Questions at the surface of pimeloyl-ACP methyl ester carboxylesterase

The patch covered here mixes greasy and acidic ground: a strand edge rich in alanine, leucine and phenylalanine, flanked by loops and by helices carrying glutamates. The target is pimeloyl-ACP methyl ester carboxylesterase from Herbiconiux, an enzyme of biotin synthesis, and the binder is a nanobody. Structures and binding changes alike are computed here, not measured.

Target sequence: MPVVMSQGVRIAYERFGDPAHPPVLLVHGFASSRDGNWLRAGWARPLIEGGFSGVAVDLRGHGESDRPRAIGAYGPARFHADLVGVLDELGLDSAHLLGYSLGARLSWELALRHPARVRSLVLGGMPVSGSFVGFDLAQARAAVEHAAGVDDPTTARYLAMMRADAGNDPQALLRLAEAVRRREFRPRERIPHQDMLIVAGSDDDIAAESEQLAAVIPHAAFLALPGRNHINAITSRVFKQATVEFLRSHA

Starting nanobody: DVQLVESGGGSVQAGGSLRLSCAASGRPISTYTVAWFRQAPGKEREFVVAINAYDGKTSYADSVKGRFTISVDNAKDTVYLQMNSLKPEDTAVYYCAAALWFSYRSHLYSYWGLGTQVTVSS

Here is the predicted structure of the unmutated complex.
Amino acid sequence: MPVVMSQGVRIAYERFGDPAHPPVLLVHGFASSRDGNWLRAGWARPLIEGGFSGVAVDLRGHGESDRPRAIGAYGPARFHADLVGVLDELGLDSAHLLGYSLGARLSWELALRHPARVRSLVLGGMPVSGSFVGFDLAQARAAVEHAAGVDDPTTARYLAMMRADAGNDPQALLRLAEAVRRREFRPRERIPHQDMLIVAGSDDDIAAESEQLAAVIPHAAFLALPGRNHINAITSRVFKQATVEFLRSHA
Amino acid sequence: DVQLVESGGGSVQAGGSLRLSCAASGRPISTYTVAWFRQAPGKEREFVVAINAYDGKTSYADSVKGRFTISVDNAKDTVYLQMNSLKPEDTAVYYCAAALWFSYRSHLYSYWGLGTQVTVSS
């Protein structure tokens, strides 16, 4: 598995398609991986057939990347340095970004911090109203460390996500969630200049307000995925088709 | 590969009505957002109205609300724009556009017709 070293953390990534084709950096969501979010969900073939190459990254704390448990390991600059480090390792001056959930927020933020490295944005399931809203981290920590009960449905769902992949480290993921939540996501205050496609399942409460956000951005397009929730939006054929068509108009 | 052909343009007196059609071929129009844009001589192309194919949701420019109505006939793969209470300011070439997503901005649409002229005389 190819890795890049980023501030002492090994960041795993996987390439697919013809490297001479325009690159797309694929950034997965919380408690997922490059494999679960993108490859097993069937994203490589449509992107390849659309004339793109891909770089799917395991975020720190996930997949085959290192999983630091120090609280300071998940500051915002760390995630951005990881993604830039992958681009630099591959000699890519810029890429299109395809991000889902946490990965959509990180892609939005990367476009603000490193605008020259980002060609366009496809942002699915983005937590417009805030990341980890309603996640009771104290209760979750007690459940992970001491098998304590969980009486809040939102907290129970985040714990279930963290435990759905046996390869996940819930201790590392809790530190990540704490660090990400401490930093407010205020997408209406600073907007990347790149053209963007904002995508949300109609039943996705985490991505609620995505349509309203897109409506105030002149260079944004919006696509609702009927009947899809936060978990199953990533398998939508409509989402994949729209992504490829959007990227082609910006290749 | 969607091809779009507009029809129904023409000349009309102020206060009159016209109905534009946008016929699609290649792929079912029901998977698309279809929008009308218009361009007067020497002006930028501007958004008029759109309909989302999957749920029928419509979006209207303020200048046409209450006067224009968009509809779709999925069996004929055709979108219609009923234009009532026409004003000289509505004089423009009207273009039909389609994409798998909604936007107010013309450059974000994937497929375009060649346009149909609407002329409203005082």

Residues are counted straight along each chain, not by an antibody scheme. The binder reaches the target mostly through its third loop, CDR3, residues 100 to 111 in these steps. Trp101 lies across the target's Leu197, Ala221, Ala242, Glu245 and Phe246. From the first two loops, Arg27 (CDR1) pairs with the target's Glu245, and Lys57 (CDR2) with its Glu211. Each step below alters the incumbent, the best design so far.

1. Is it correct to say that K57Y + L108D + S110N outperforms the incumbent? Lys57 forms a salt bridge with the target's Glu211, Leu108 packs against Asp195, His219 and Ala220, and Ser110 only grazes Glu245. Incorrect; binding is predicted to be far weaker, and the incumbent stays. The model finds no trustworthy placement for the variant, so its new contacts cannot be read. One likely factor is that tyrosine has no charge to pair with Glu211.

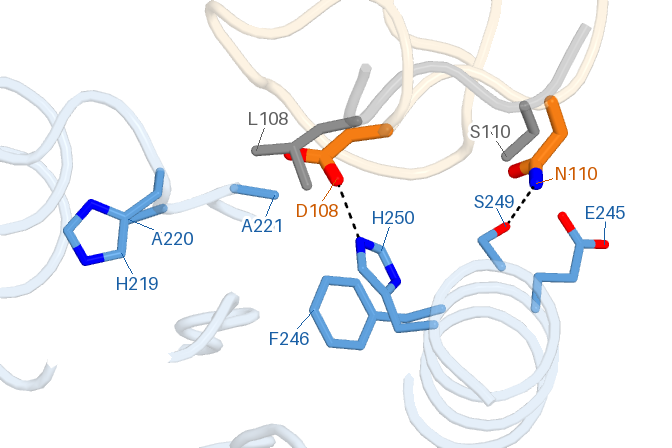
L108D and S110N near target residues His219, Ala220, Glu245 and Phe246; old side chains are gray, new ones orange and the target's blue. The close-ups each come from a single predicted structure, whose polar contacts are dashed; some don't hold up in repeat predictions, and the text doesn't count them.

2. Is W101V + L108T + S110Y something to regret ordering, binding-wise? Trp101 covers the broad patch described above, Leu108 packs beside Asp195, His219 and Ala220, and Ser110 sits at the fringe of Glu245. Probably; the predicted loss is large, and the incumbent stays. Again no reliable pose emerges. Valine is much smaller than tryptophan and not aromatic, so it probably cannot cover the same patch.

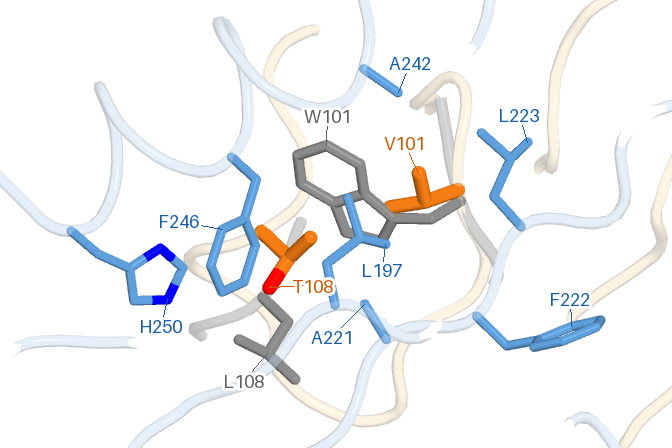
W101V and L108T near target residues Leu197, Ala221, Ala242 and Phe246.

3. Does F102D + H107R reduce the binder's affinity for the target? Phe102 meets the target's Phe222 backbone to backbone, while His107 hydrogen-bonds to Asp195. Yes, affinity is predicted to drop, and the incumbent stays. Asp102 keeps the backbone bond but lies near Glu211, another negative charge. Arg107 gains a salt bridge with Asp195, yet Ser103 loses its hydrogen bond to the backbone of Ala220. These contacts point both ways and do not settle the cause.

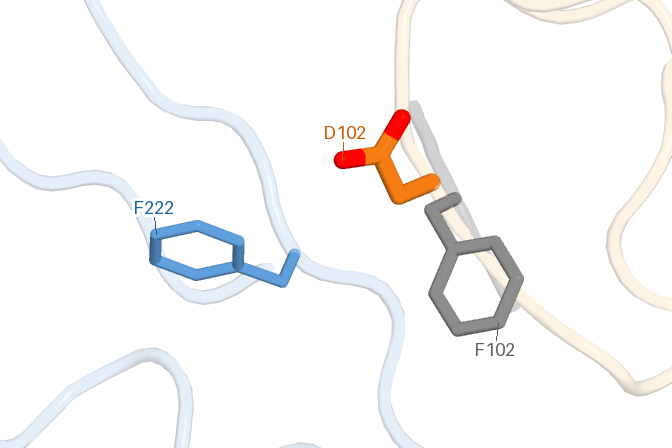
F102D beside the target's Phe222.

4. Does L108Q + Y111R represent an improvement in binding? Leu108 packs on the target's Asp195, His219 and Ala220; Tyr111 makes only slight contact with Glu245. No, a predicted regression, and the incumbent stays. Gln108 bonds to the backbone of His219, and Arg111 forms a salt bridge with Glu245. Those polar gains evidently do not compensate, perhaps because glutamine is a poorer packing partner than greasy leucine.

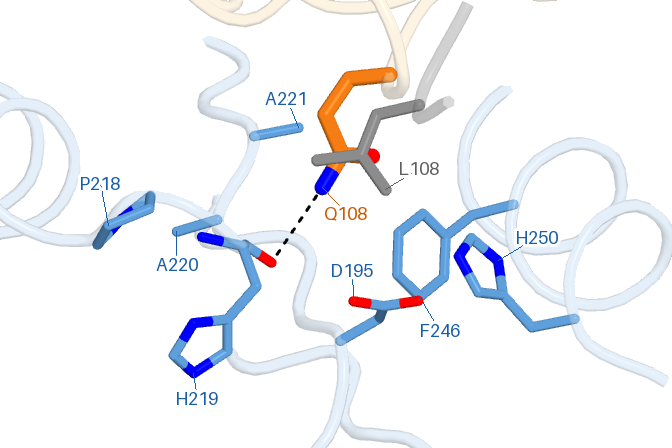
L108Q near target residues Asp195, His219, Ala220 and Ala221.

5. Would it be correct to say that Y54D + S103I beats the incumbent? Tyr54, in CDR2, rests on the target's Pro226. Ser103 bonds to the backbone of Ala220 and packs on Ala221. Incorrect; predicted binding is far worse, and the incumbent stays. The variant's pose is too uncertain to give contacts. Isoleucine is bulkier than serine and may not fit against Ala221, though Asp54 could share the blame.

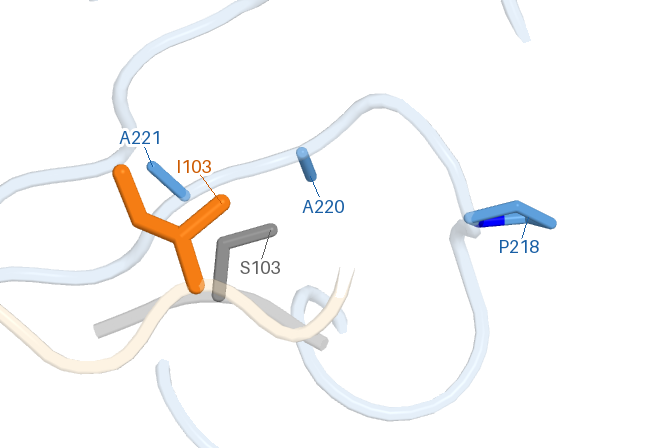
S103I near target residues Pro218, Ala220 and Ala221, with the variant laid onto the earlier design's pose.

6. Is R27Y + L100I + F102L a regrettable order? Arg27 is salt-bridged to Glu245, Leu100 packs on Gln241, Ala242 and Glu245, and Phe102 makes its backbone bond with Phe222. Probably; the model expects much weaker binding, and the incumbent stays. It offers no dependable pose. Leu100 and Ile100 are similarly greasy, and three changes arrive together, so the cause stays open.

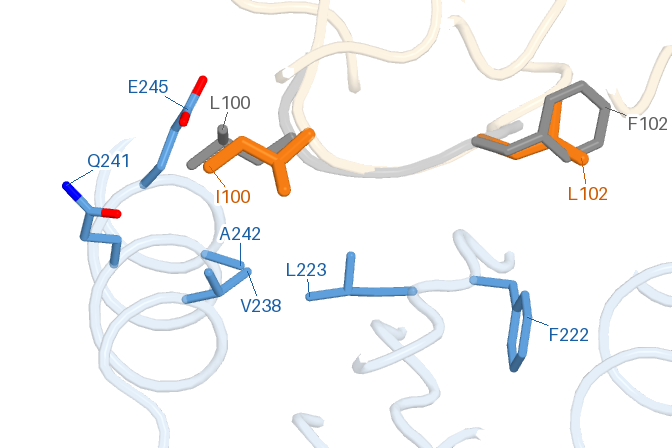
L100I and F102L near target residues Phe222, Gln241, Ala242 and Glu245.

7. Does R27G + F102Y lower affinity? The old residues are the same Arg27, paired with the target's Glu245, and Phe102, bonded through its backbone to Phe222. Yes, by a wide margin in the prediction, and the incumbent stays. No confident contacts replace the old ones. Glycine has no side chain with which to pair with Glu245, but whether that explains so large a drop is unclear.

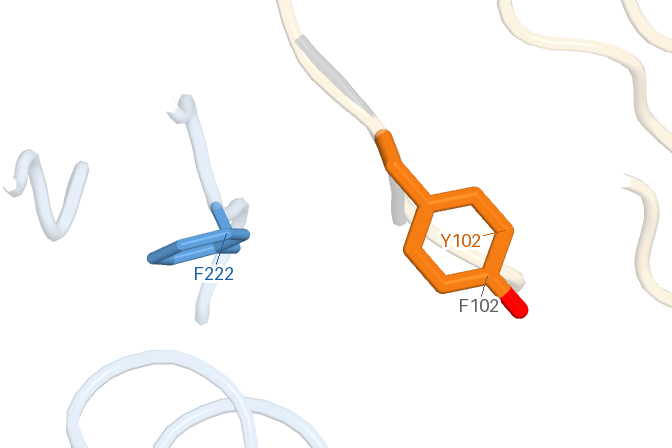
F102Y beside the target's Phe222.

8. Does Y54F + L108K represent an improvement? Tyr54 packs on the target's Pro226, and Leu108 on Asp195, His219 and Ala220. No, a steep predicted regression, and the incumbent stays. The binding pose is once more unresolved. Phe54 remains aromatic, so the likelier problem is Lys108, a charged side chain where a greasy one had packed.

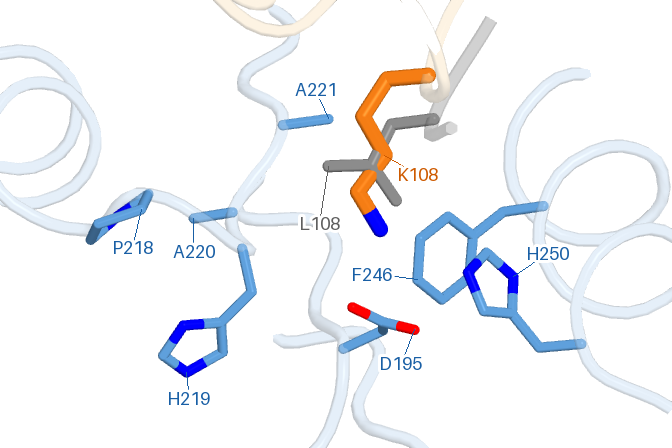
L108K near target residues Asp195, His219, Ala220 and Ala221.

9. Is it correct that R27I + Y54W + S110V outperforms the incumbent? Arg27 holds the salt bridge with Glu245, Tyr54 packs on Pro226, and Ser110 hardly reaches Glu245. Incorrect; predicted performance is on par, so the incumbent stays. Ile27 finds no steady partner and Trp54 only brushes Pro226, but Val110 packs on Glu245 and Leu108 adds Ala221. Gains and losses seem to offset each other.

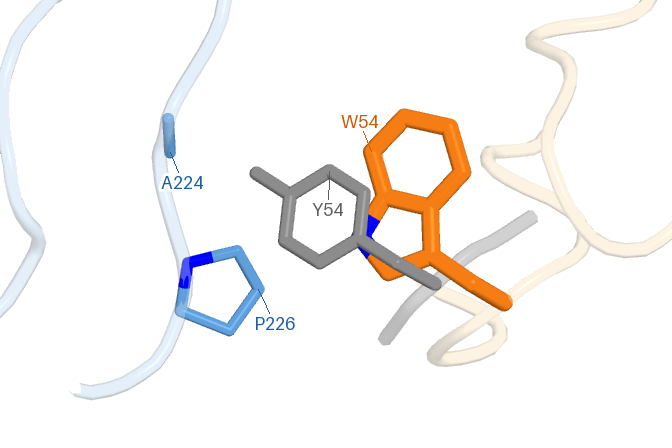
Y54W near target residues Ala224 and Pro226.

10. Is F102D + S103A something to regret, binding-wise? Phe102 makes the backbone bond with the target's Phe222; Ser103 bonds to the backbone of Ala220 and packs on Ala221. No, binding is predicted to improve, and both substitutions carry forward. Asp102 keeps the backbone bond, though near the like-charged Glu211, and Ala103 still packs on Ala221. Small, nonpolar alanine plausibly suits that spot, but the pair was not tested apart.

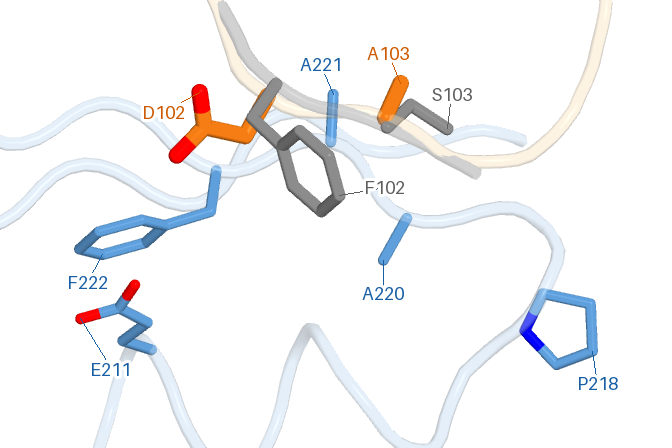
F102D and S103A near target residues Glu211, Ala220, Ala221 and Phe222.

11. Does W101Y + D102Y reduce affinity? Trp101 spans Leu197, Ala221, Ala242, Glu245 and Phe246, while Asp102 has its backbone bond to Phe222 and an uneasy neighbor in Glu211. No, the prediction leaves it as it is, and the incumbent stays. Tyr101 keeps all of that patch except Ala242, and Tyr102 keeps the backbone bond. The backbone of Leu100 gains a bond to Glu245 and His107 packs on Asp195, but Leu108 loses His219 and Tyr111 its bond to Glu245. Another aromatic residue at 101 probably preserves much of the packing.

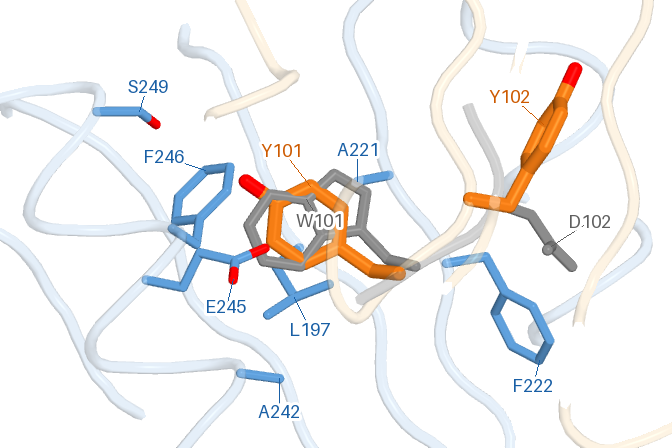
W101Y and D102Y near target residues Leu197, Ala221, Phe222, Glu245 and Phe246.

12. Does Y104E + L108T represent an improvement? Tyr104 has no steady contact with the target, while Leu108 packs on Asp195 and His219. No, a large predicted regression, and the incumbent stays. No pose is secure enough to describe. Threonine is smaller and more polar than leucine, which may cost packing, though Glu104 could also contribute.

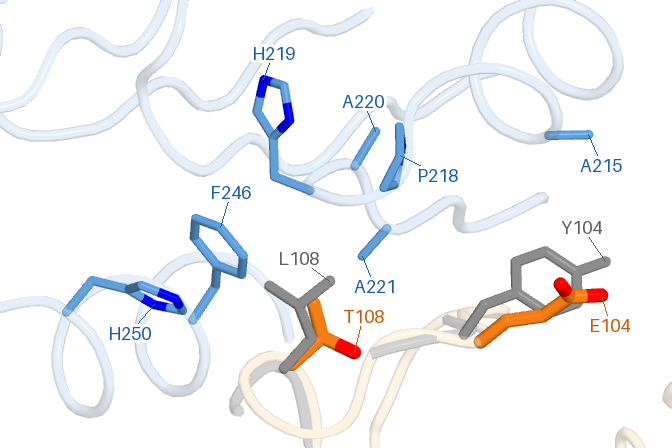
L108T and Y104E near target residues Ala215, His219, Ala220 and Ala221, with the variant laid onto the earlier design's pose.

13. Is it correct to say that S110T + Y111S outperforms the incumbent? Ser110 scarcely touches the target's Glu245, whereas Tyr111 hydrogen-bonds to it. Correct; it is predicted to bind better, and both substitutions join the incumbent. Thr110 now bonds to Glu245 and packs on it, Ser111 touches nothing steadily, and His107 adds packing on Asp195. Threonine apparently takes over the polar contact and adds a little bulk.

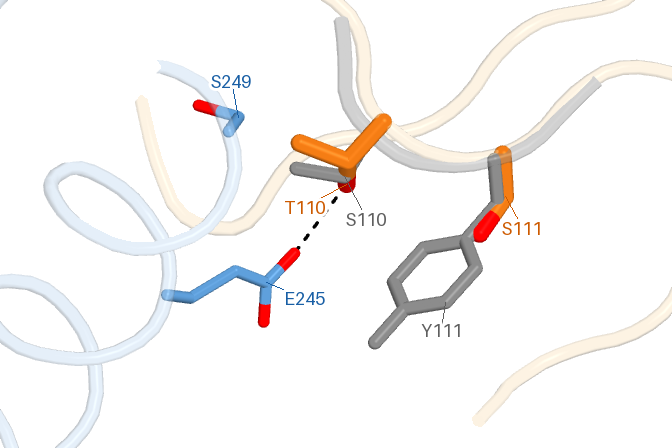
S110T and Y111S near target residues Glu245 and Ser249.

14. Is L100G + H107S + L108R one to regret ordering? Leu100 packs on Gln241, Ala242 and Glu245; His107 bonds to and packs on Asp195; Leu108 packs on Asp195 and His219. Probably; binding is predicted to fall sharply, and the incumbent stays. The model cannot place the variant with confidence. Glycine has no side chain to pack with, a likely contributor among three changes.

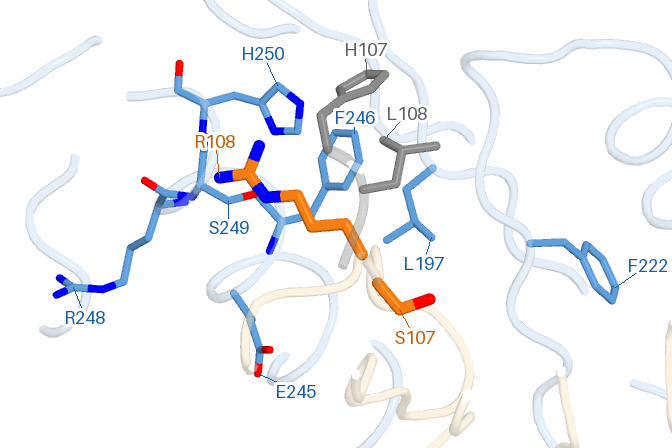
L108R and H107S near target residues Leu197, Glu245, Phe246 and His250, with the variant laid onto the earlier design's pose.

15. Does D102F + Y104R + R105L reduce affinity? Asp102 keeps its backbone bond to Phe222 beside like-charged Glu211, Tyr104 lightly touches Ala215, and Arg105 packs on Pro218. No, affinity is predicted to rise, and all three substitutions carry forward. Phe102, the starting residue, keeps the backbone bond without the negative charge. Arg104 has no steady contact, and Leu105 packs on both Pro218 and His219. Greasy leucine may suit that surface better, but the three effects are not separated.

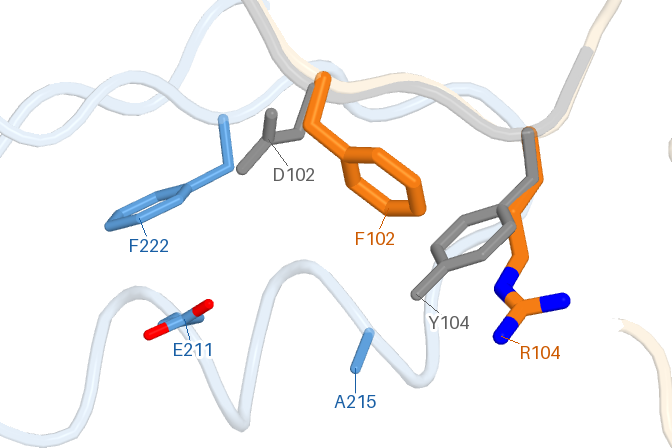
D102F and Y104R near target residues Glu211, Ala215 and Phe222.

16. Does R27V + Y54N + L105F represent an improvement? Arg27 no longer has a steady contact in this incumbent, Tyr54 just reaches Leu223 and Ala224, and Leu105 packs on Pro218 and His219. No, a predicted regression, and the incumbent stays. Val27 also lacks a steady contact, Asn54 only skims Pro226, and Phe105 packs on the same two residues as before. The contacts give no clear reason for the loss.

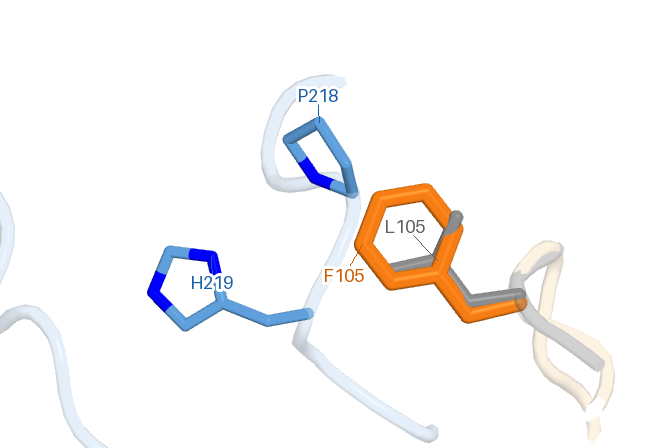
L105F near target residues Pro218 and His219.

The best design overall is therefore the one from step 15. It differs from the start by S103A + Y104R + R105L + S110T + Y111S, and it is predicted to bind far more strongly than the start.

Final nanobody: DVQLVESGGGSVQAGGSLRLSCAASGRPISTYTVAWFRQAPGKEREFVVAINAYDGKTSYADSVKGRFTISVDNAKDTVYLQMNSLKPEDTAVYYCAAALWFARLSHLYTSWGLGTQVTVSS

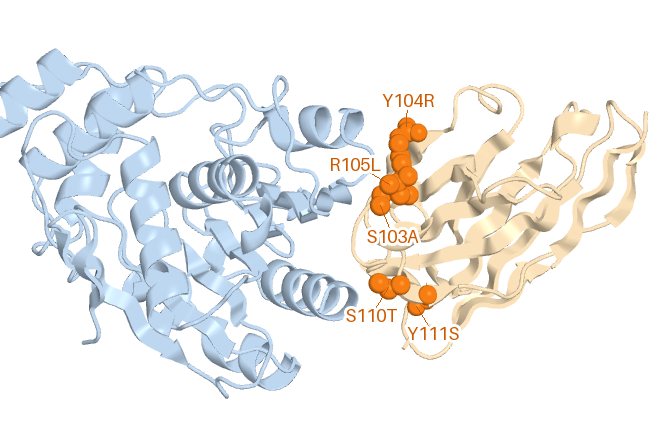
The whole final complex, with the target pale blue, the binder pale orange and the side chains that differ from the start shown as orange spheres.

What does this target want from a binder? The predictions favor a mostly greasy CDR3 with a few well-placed polar contacts. Position 101 wants a large aromatic side chain: tryptophan serves, and tyrosine holds level in a paired change. Position 108 favors leucine; every polar or charged replacement appears in a weaker variant, though always alongside other changes. Leucine also stays at 100, where neither isoleucine nor glycine appears in a successful set.

Small alanine at 103 and leucine at 105 belong to improved designs, while isoleucine at 103 and phenylalanine at 105 appear in weaker ones. Threonine at 110 gives Glu245 both a hydrogen bond and packing. Histidine at 107 is worth keeping for Asp195, and lysine at 57 for Glu211, although neither was tested alone. Position 102 is less clear: its backbone bond to Phe222 survives several side chains, and both aspartate and phenylalanine occur in improved designs.

It seems wise to avoid polar or charged side chains at 108, and not to count on a new salt bridge to repay lost packing. Arg27's bond to Glu245 looks less essential, since one variant without it holds level. All of this remains prediction, and where substitutions came together, their separate effects are still unknown.